Here is our target, a family I36 peptidase inhibitor from Lentzea, or possibly one domain of it: MNANTARALTAAGMLLAATAVGMIDTSSNTASAITPQRCGFYALNPAQGEKTGGYVHCGNSFILIKYHWSTGSTGTSCIEPWGSRPFFRDGPHRIVNAYYVTTPPNLTGPPGNQRCSVGQPRV

And here is the antibody Fv we start from: VH: QVQLVQSGGEVKKPGASVKVSCKASGYNILDYLLSWVRQAPGQGLEWMGWINSFLLLVNYEQKFQGRVTMTTDTSTGTAYMELRSLTSDDTAVYYCARGLGPVFNTRTQNIMAVWGQGTTVTVSS VL: DIQLTQSPDSLAVSLGERATINCKSSQSLYHSAWKINALAWYQQKPGQPPKLLIYWGSTRHSGVPDRFSGSGSGTDFTLTISSLQAEDVAVYYCQQLNPMSMTFGGGTKVDIK

Backbone model:
Amino acid sequence: MNANTARALTAAGMLLAATAVGMIDTSSNTASAITPQRCGFYALNPAQGEKTGGYVHCGNSFILIKYHWSTGSTGTSCIEPWGSRPFFRDGPHRIVNAYYVTTPPNLTGPPGNQRCSVGQPRV
Amino acid sequence: QVQLVQSGGEVKKPGASVKVSCKASGYNILDYLLSWVRQAPGQGLEWMGWINSFLLLVNYEQKFQGRVTMTTDTSTGTAYMELRSLTSDDTAVYYCARGLGPVFNTRTQNIMAVWGQGTTVTVSS
Amino acid sequence: DIQLTQSPDSLAVSLGERATINCKSSQSLYHSAWKINALAWYQQKPGQPPKLLIYWGSTRHSGVPDRFSGSGSGTDFTLTISSLQAEDVAVYYCQQLNPMSMTFGGGTKVDIK
């Protein structure tokens, strides 16, 4: 995992949730029906443990996405080129939509080795 | 030692299905992208798709959409590629290949660094 | 949809001489955010799986001899074997690394003259 991915995962708590999901995995085949040739938001139905969906970025630039919780709360996340973000449930609540926005994400690091900053603009 | 060991060769009739296994050892199959590539006799390499077991995503090359299913069994560390409705054009050696870096390293996750030995599938009437 | 065209289809090179293999992409593979090209090169000897040689257009994979080098940028890429050895008889493939469709070039067969 590179520094951009590690920082983004730590800041979003994704690394902890990822390990928890891996620990509860069954021995059955579970990867049916999802094709990442479809860029953008996807939902897992049914959910796979804590994982409820994600966002697939199919471009070669850093982007900002806006995501919506089923409660109506919103947030933003920076995604590196060709990156993805998994979404995890919070109790009965899940992320129900996410999409690219034109607001640039905050980046850190030198040219040629930039990464997503911890703090991102609200939109 | 990171290693991918594939199932043995198979002979199939047209219309049948084949399911090739790829046993990963020396790493957690959840952490790395796994691609499938085939090569017909005397022909070049053809990318079939990849599976990301951490994100529960698959990506199939367009010509295989509807005929291919890629799965993993994380408890045994084994990946599978099933190809249905076989024709003689599906006669090939089938390879699995693991990424150079883990799935959150987008710079290296899709570079095919570790290859299985190949599985020959022959489709004949 | 990114298409790769390799040239030549085959070549014969005397031992110790330079072999040059070209790969042309229908779209730029340059990745400005990381200043890399999303292209890899593979060697395949008869009866063996492919072996990674070069990634990011010019980065040599560990254990690959120094006589192998990758160059080029954008749409035009070259694999050079500076002093061909007998063990380099193989087919060489370029691959573009867009995760949506990771297509290979058609291959270039290299033989000893």

We number sequentially along each chain. H: and L: mark the antibody's heavy and light chains, and residues without a prefix belong to the target. Every structure is computed, and so is every verdict on whether a swap helps, hurts or leaves binding alone.

Now, the site. CDR-H2 lies against Pro36, Gln37 and strand residues including Tyr42, Lys51 and Pro86. CDR-H3, CDR-L1 and CDR-L3 gather around the loop from Glu80 to Trp82, with Phe62 and Asn113 also in reach. Each candidate is compared with the best design so far, which we call the incumbent.

## Candidate 1: L:Pro99→Met

If you make L:Pro99→Met, predicted binding goes down sharply. The proline, in CDR-L3, packs against Trp82, whereas with methionine we get no trustworthy placement of the antibody. A ring that restrains the backbone has become a flexible chain, which may loosen the loop.

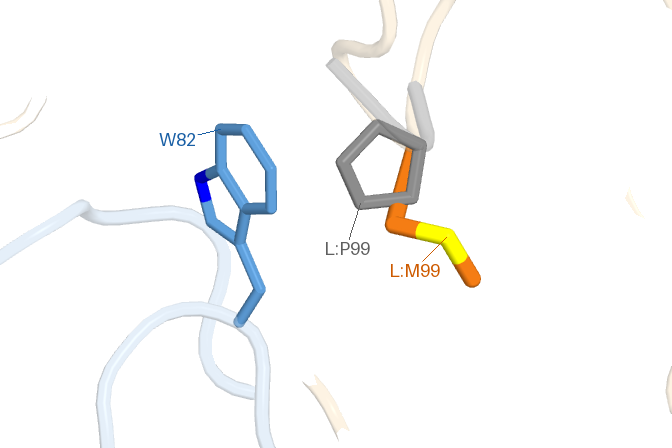
L:Pro99→Met is overlaid on the earlier pose beside Trp82, with the old side chain gray, the new one orange and the target blue. Here and below, any dashes link polar atoms that lie close in one sampled model; a bond that most other predictions lack is treated as absent in the text.

## Candidate 2: L:Pro99→Leu

If L:Pro99→Leu is tested, it should come out far behind the incumbent, by our prediction. Again the contact with Trp82 gives way to an uncertain pose. Both replacements are hydrophobic, so proline's compact, rigid shape is probably what matters.

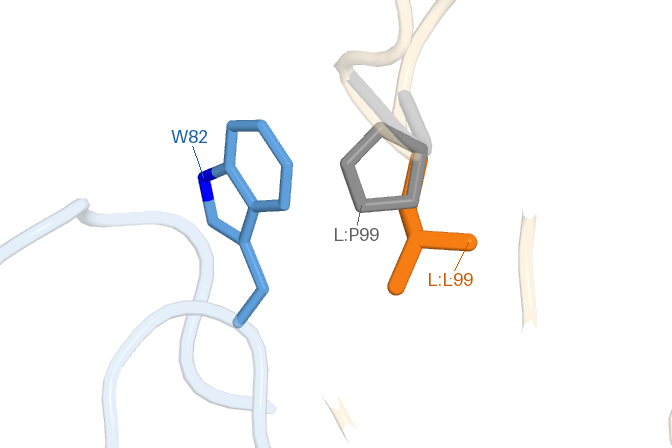
L:Pro99→Leu is overlaid on the earlier pose beside Trp82.

## Candidate 3: L:Ala33→Arg

Our model suggests that L:Ala33→Arg badly hinders recognition of the target. This CDR-L1 alanine rests its methyl group on Phe62. The arginine variant has no dependable pose, perhaps because a long side chain cannot fit there.

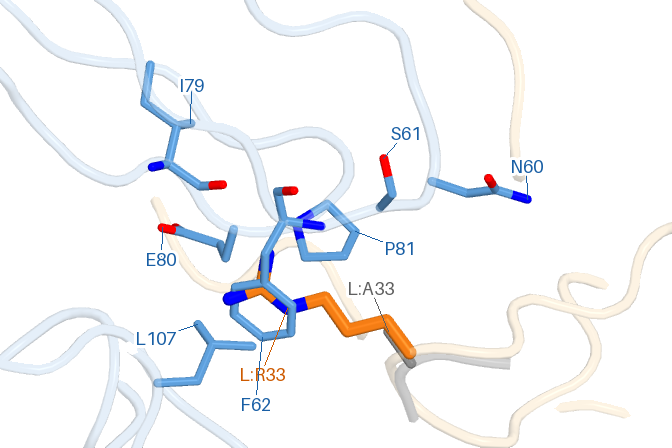
L:Ala33→Arg is overlaid on the earlier pose near Asn60, Phe62, Glu80 and Pro81.

## Candidate 4: L:Met100→Arg

Versus the incumbent, the L:Met100→Arg variant is predicted to be much the weaker binder. The methionine, in CDR-L3, lies against Gln37, Cys39 and Cys58. With arginine the docking is unresolved. Those cysteines offer a largely nonpolar surface, plausibly a poor home for a charge.

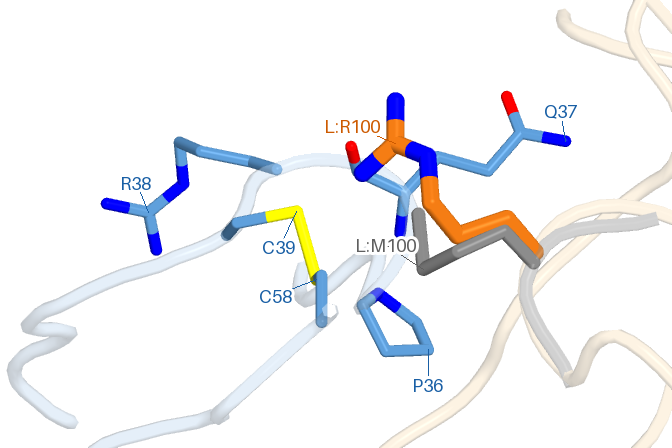
L:Met100→Arg is overlaid on the earlier pose near Gln37, Cys39 and Cys58.

## Candidate 5: H:Leu57→Pro

Make H:Leu57→Pro, and computed binding falls a long way. In CDR-H2, this leucine packs against Pro36 and Tyr42, and the proline variant cannot be placed with confidence. Proline has less reach and restricts the backbone, and either could spoil the fit.

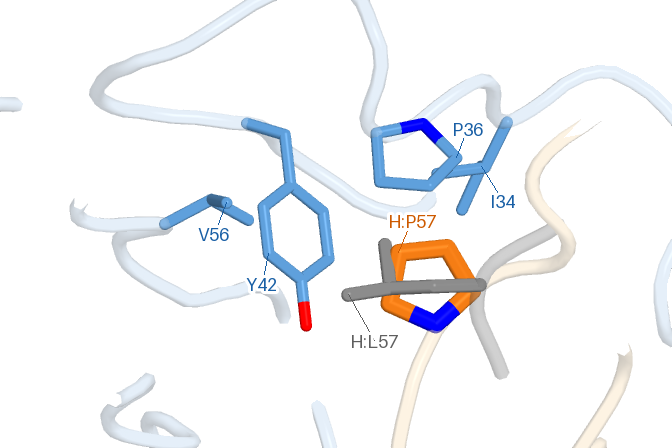
H:Leu57→Pro is overlaid on the earlier pose near Pro36 and Tyr42.

## Candidate 6: H:Leu57→Met

Put H:Leu57→Met to the test, and it is expected to trail the incumbent badly. This looks a gentler swap, yet we again lose a reliable pose. Methionine is hydrophobic and similar in size, so the surface at Pro36 and Tyr42 may prefer leucine's branched shape.

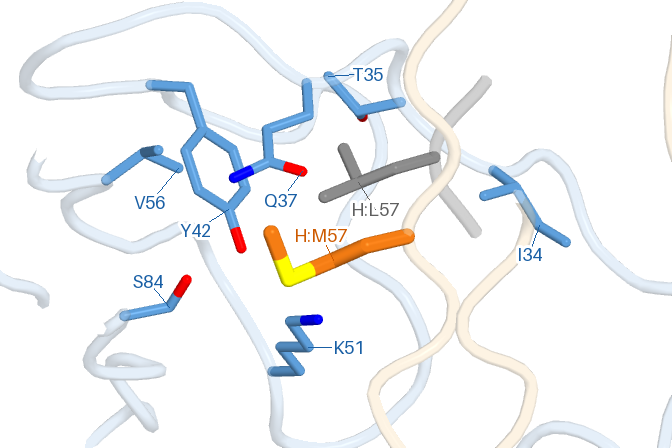
H:Leu57→Met is shown with Thr35, Gln37, Tyr42 and Val56.

## Candidate 7: L:Asn98→Tyr

Our model suggests that L:Asn98→Tyr seriously impairs recognition. The asparagine, in CDR-L3, only grazes Trp82. You might expect an aromatic ring to fill that gap, but no convincing complex emerges. Tyrosine may be too bulky, though such a faint contact explains little. We still hold the starting design.

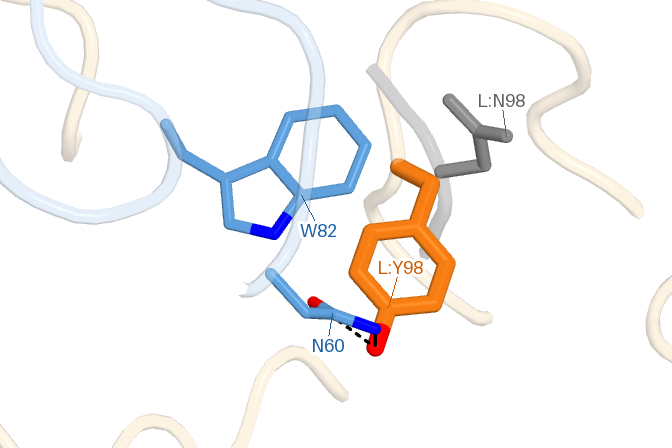
L:Asn98→Tyr is shown with Asn60 and Trp82.

## Candidate 8: H:Thr106→Ser

Against the incumbent, H:Thr106→Ser is predicted to give the stronger binder. The threonine, in CDR-H3, packs on Glu80 and Trp82 and hydrogen-bonds to the backbone of Pro81. Serine keeps that bond but gives up the packing. The pose shifts, and L:Asn98 now settles against Trp82. Removing a methyl group may let the loops seat more comfortably. This becomes our incumbent.

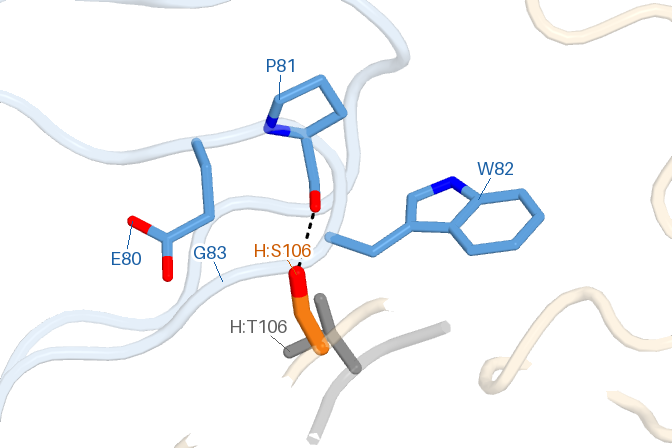
H:Thr106→Ser is shown with Glu80, Pro81, Trp82 and Gly83.

## Candidate 9: H:Leu55→Phe

If you make H:Leu55→Phe, predicted binding goes up. This CDR-H2 leucine touches Pro86 and makes a backbone hydrogen bond to Tyr42. Phenylalanine keeps both and extends the packing to Ser84 and Arg85. Its broad, flat ring seems to cover this strand better. We carry it forward alongside H:Ser106.

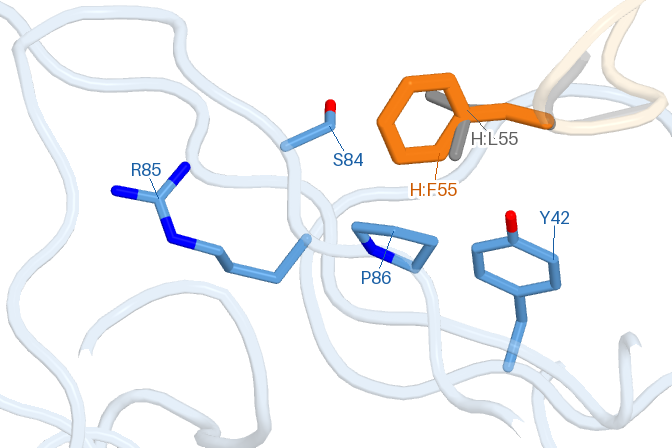
H:Leu55→Phe is shown with Tyr42, Ser84, Arg85 and Pro86, the old binder overlaid on the new pose.

## Candidate 10: L:Ala33→Met

If L:Ala33→Met is tested, the prediction puts it far behind the incumbent. Where alanine meets Phe62, methionine leaves us without a credible pose. A charged chain and a neutral one have now both fared poorly here, which points to size as the problem.

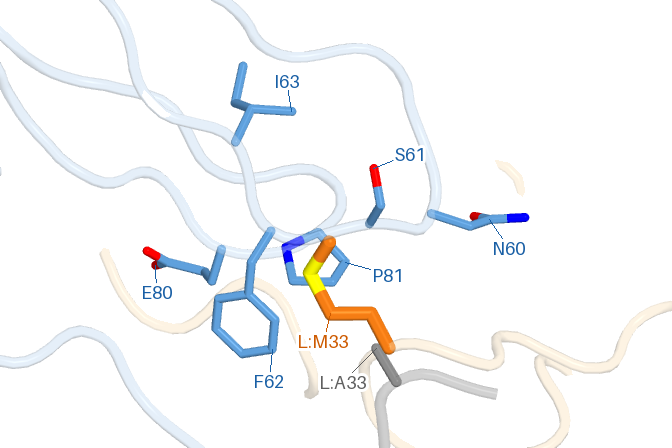
L:Ala33→Met is overlaid on the earlier pose near Asn60, Phe62, Glu80 and Pro81.

## Candidate 11: H:Phe55→Val

Our model suggests that H:Phe55→Val greatly hinders recognition. Phenylalanine spans Ser84 to Pro86 and holds the backbone bond to Tyr42, while the valine variant finds no assured placement. Since phenylalanine also outdoes leucine, this spot appears to reward reach and surface area.

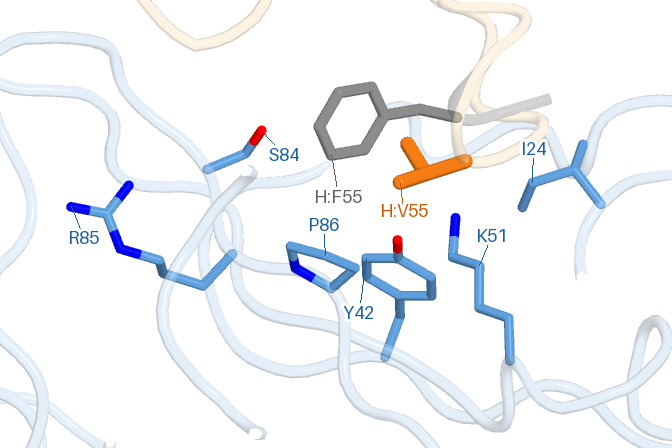
H:Phe55→Val is shown with Tyr42, Ser84, Arg85 and Pro86.

## Candidate 12: H:Leu57→Phe

Versus the incumbent, the H:Leu57→Phe variant is expected to bind far more weakly. In the current pose, leucine packs on Thr35, Gln37 and Tyr42. Phenylalanine trades Thr35 for Val56, but look at the cost elsewhere: H:Phe55 loses its backbone bond to Tyr42, and L:His31 comes off Trp82. The ring probably nudges the antibody out of place. Together with proline and methionine, this suggests a close fit to leucine's shape.

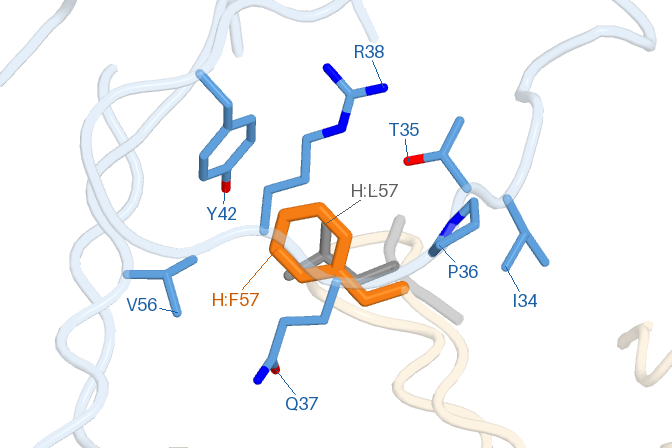
H:Leu57→Phe is shown with Thr35, Gln37, Tyr42 and Val56.

## Candidate 13: H:Arg107→Thr

With H:Arg107→Thr, modelled binding drops steeply. The arginine reaches from CDR-H3 to hydrogen-bond with Asn113, and without it the pose is uncertain. Threonine can also make hydrogen bonds, but is probably too short to make this one.

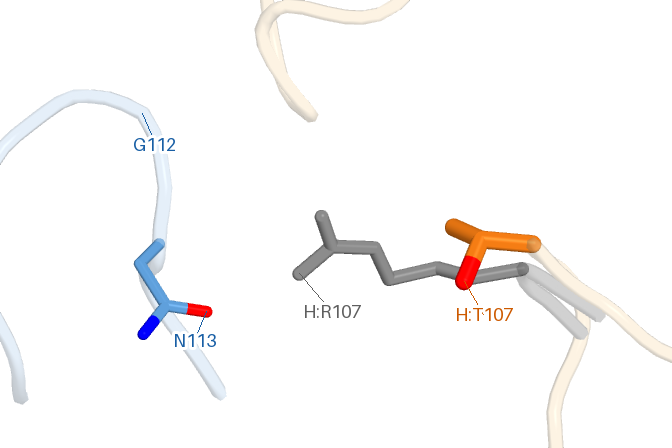
H:Arg107→Thr is overlaid on the earlier pose near Gly112 and Asn113.

## Candidate 14: H:Arg107→Leu

Test H:Arg107→Leu, and it is predicted to finish far behind the incumbent. Again no firm pose emerges. Leucine is longer than threonine, but its side chain cannot hydrogen-bond to Asn113. The position seems to need both length and a polar tip.

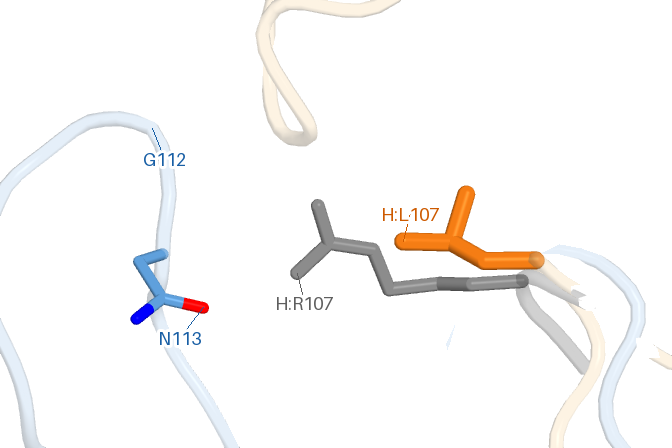
H:Arg107→Leu is overlaid on the earlier pose near Gly112 and Asn113.

## Candidate 15: H:Ser106→Thr

Our model suggests that H:Ser106→Thr, restoring the original residue, strongly hinders recognition. In the incumbent, serine bonds to the Pro81 backbone and now also touches Trp82. Threonine keeps both and adds packing on Glu80, so the contacts alone don't explain the loss. Still, serine is preferred with either leucine or phenylalanine at H:55, and extra contact is evidently no guarantee of a better design.

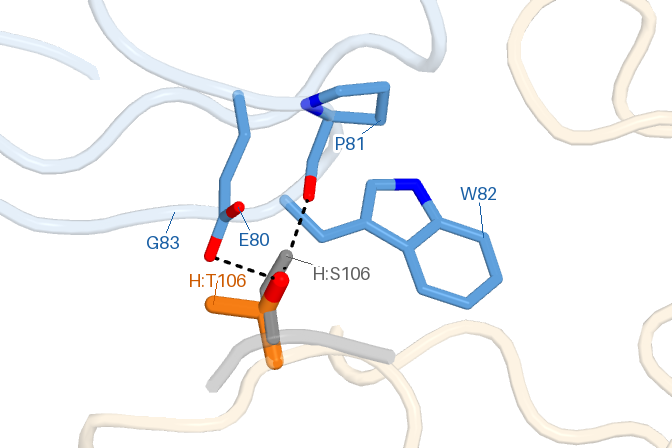
H:Ser106→Thr is shown with Glu80, Pro81, Trp82 and Gly83.

## Candidate 16: H:Leu30→Glu

Compared with the incumbent, the H:Leu30→Glu variant is predicted to be the stronger binder. This CDR-H1 leucine has no consistent contact with the target. Glutamate forms a salt bridge with Lys51, and that new pairing of opposite charges is the likely source of the gain. We keep it.

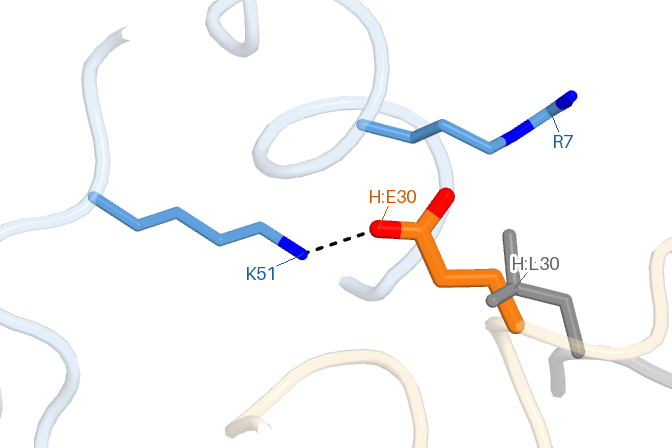
H:Leu30→Glu is shown with Arg7 and Lys51.

## What the target wants

Our best design combines H:Thr106→Ser, H:Leu55→Phe and H:Leu30→Glu, and is predicted to bind far better than the start, with a confidently modelled interface.

Here is its sequence: VH: QVQLVQSGGEVKKPGASVKVSCKASGYNIEDYLLSWVRQAPGQGLEWMGWINSFFLLVNYEQKFQGRVTMTTDTSTGTAYMELRSLTSDDTAVYYCARGLGPVFNSRTQNIMAVWGQGTTVTVSS VL: DIQLTQSPDSLAVSLGERATINCKSSQSLYHSAWKINALAWYQQKPGQPPKLLIYWGSTRHSGVPDRFSGSGSGTDFTLTISSLQAEDVAVYYCQQLNPMSMTFGGGTKVDIK

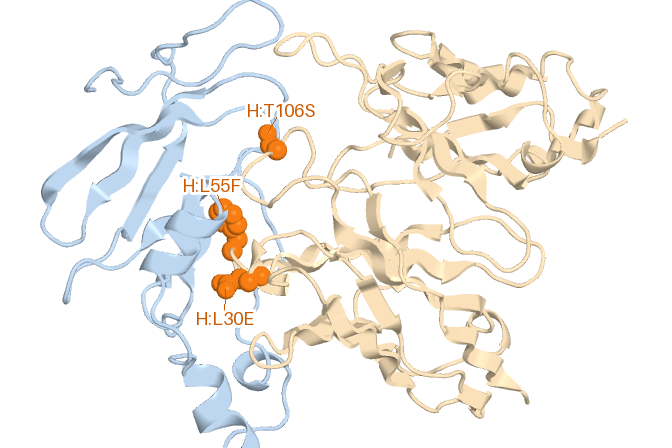
The whole final complex is shown with the target pale blue, the binder pale orange and the side chains changed from the start as orange spheres.

The predictions favor a hydrophobic, closely fitted CDR-H2. That means a broad aromatic ring at H:55 over Ser84 to Pro86, and leucine at H:57 against Thr35, Gln37 and Tyr42. Their neighbors, never swapped here, also carry the interface: H:Phe54 packs on Pro86 and Phe88, while H:Leu56 and H:Val58 pair their backbones with the target's Thr35 to Gln37 stretch.

Among the polar contacts, they favor an acid at H:30 for Lys51, a small hydroxyl side chain at H:106 for the Pro81 backbone, and arginine's long reach at H:107 for Asn113. On the light chain, they favor little alanine at L:33 against Phe62, with L:Asn98, L:Pro99 and L:Met100 left to gather around Trp82 in the final pose.

What they disfavor is bulk at L:33 or L:98, losing the ring at L:99, a positive charge at L:100, smaller side chains at H:55 or H:107, and threonine's extra methyl at H:106. At H:57, even a conservative hydrophobic swap is predicted to be costly.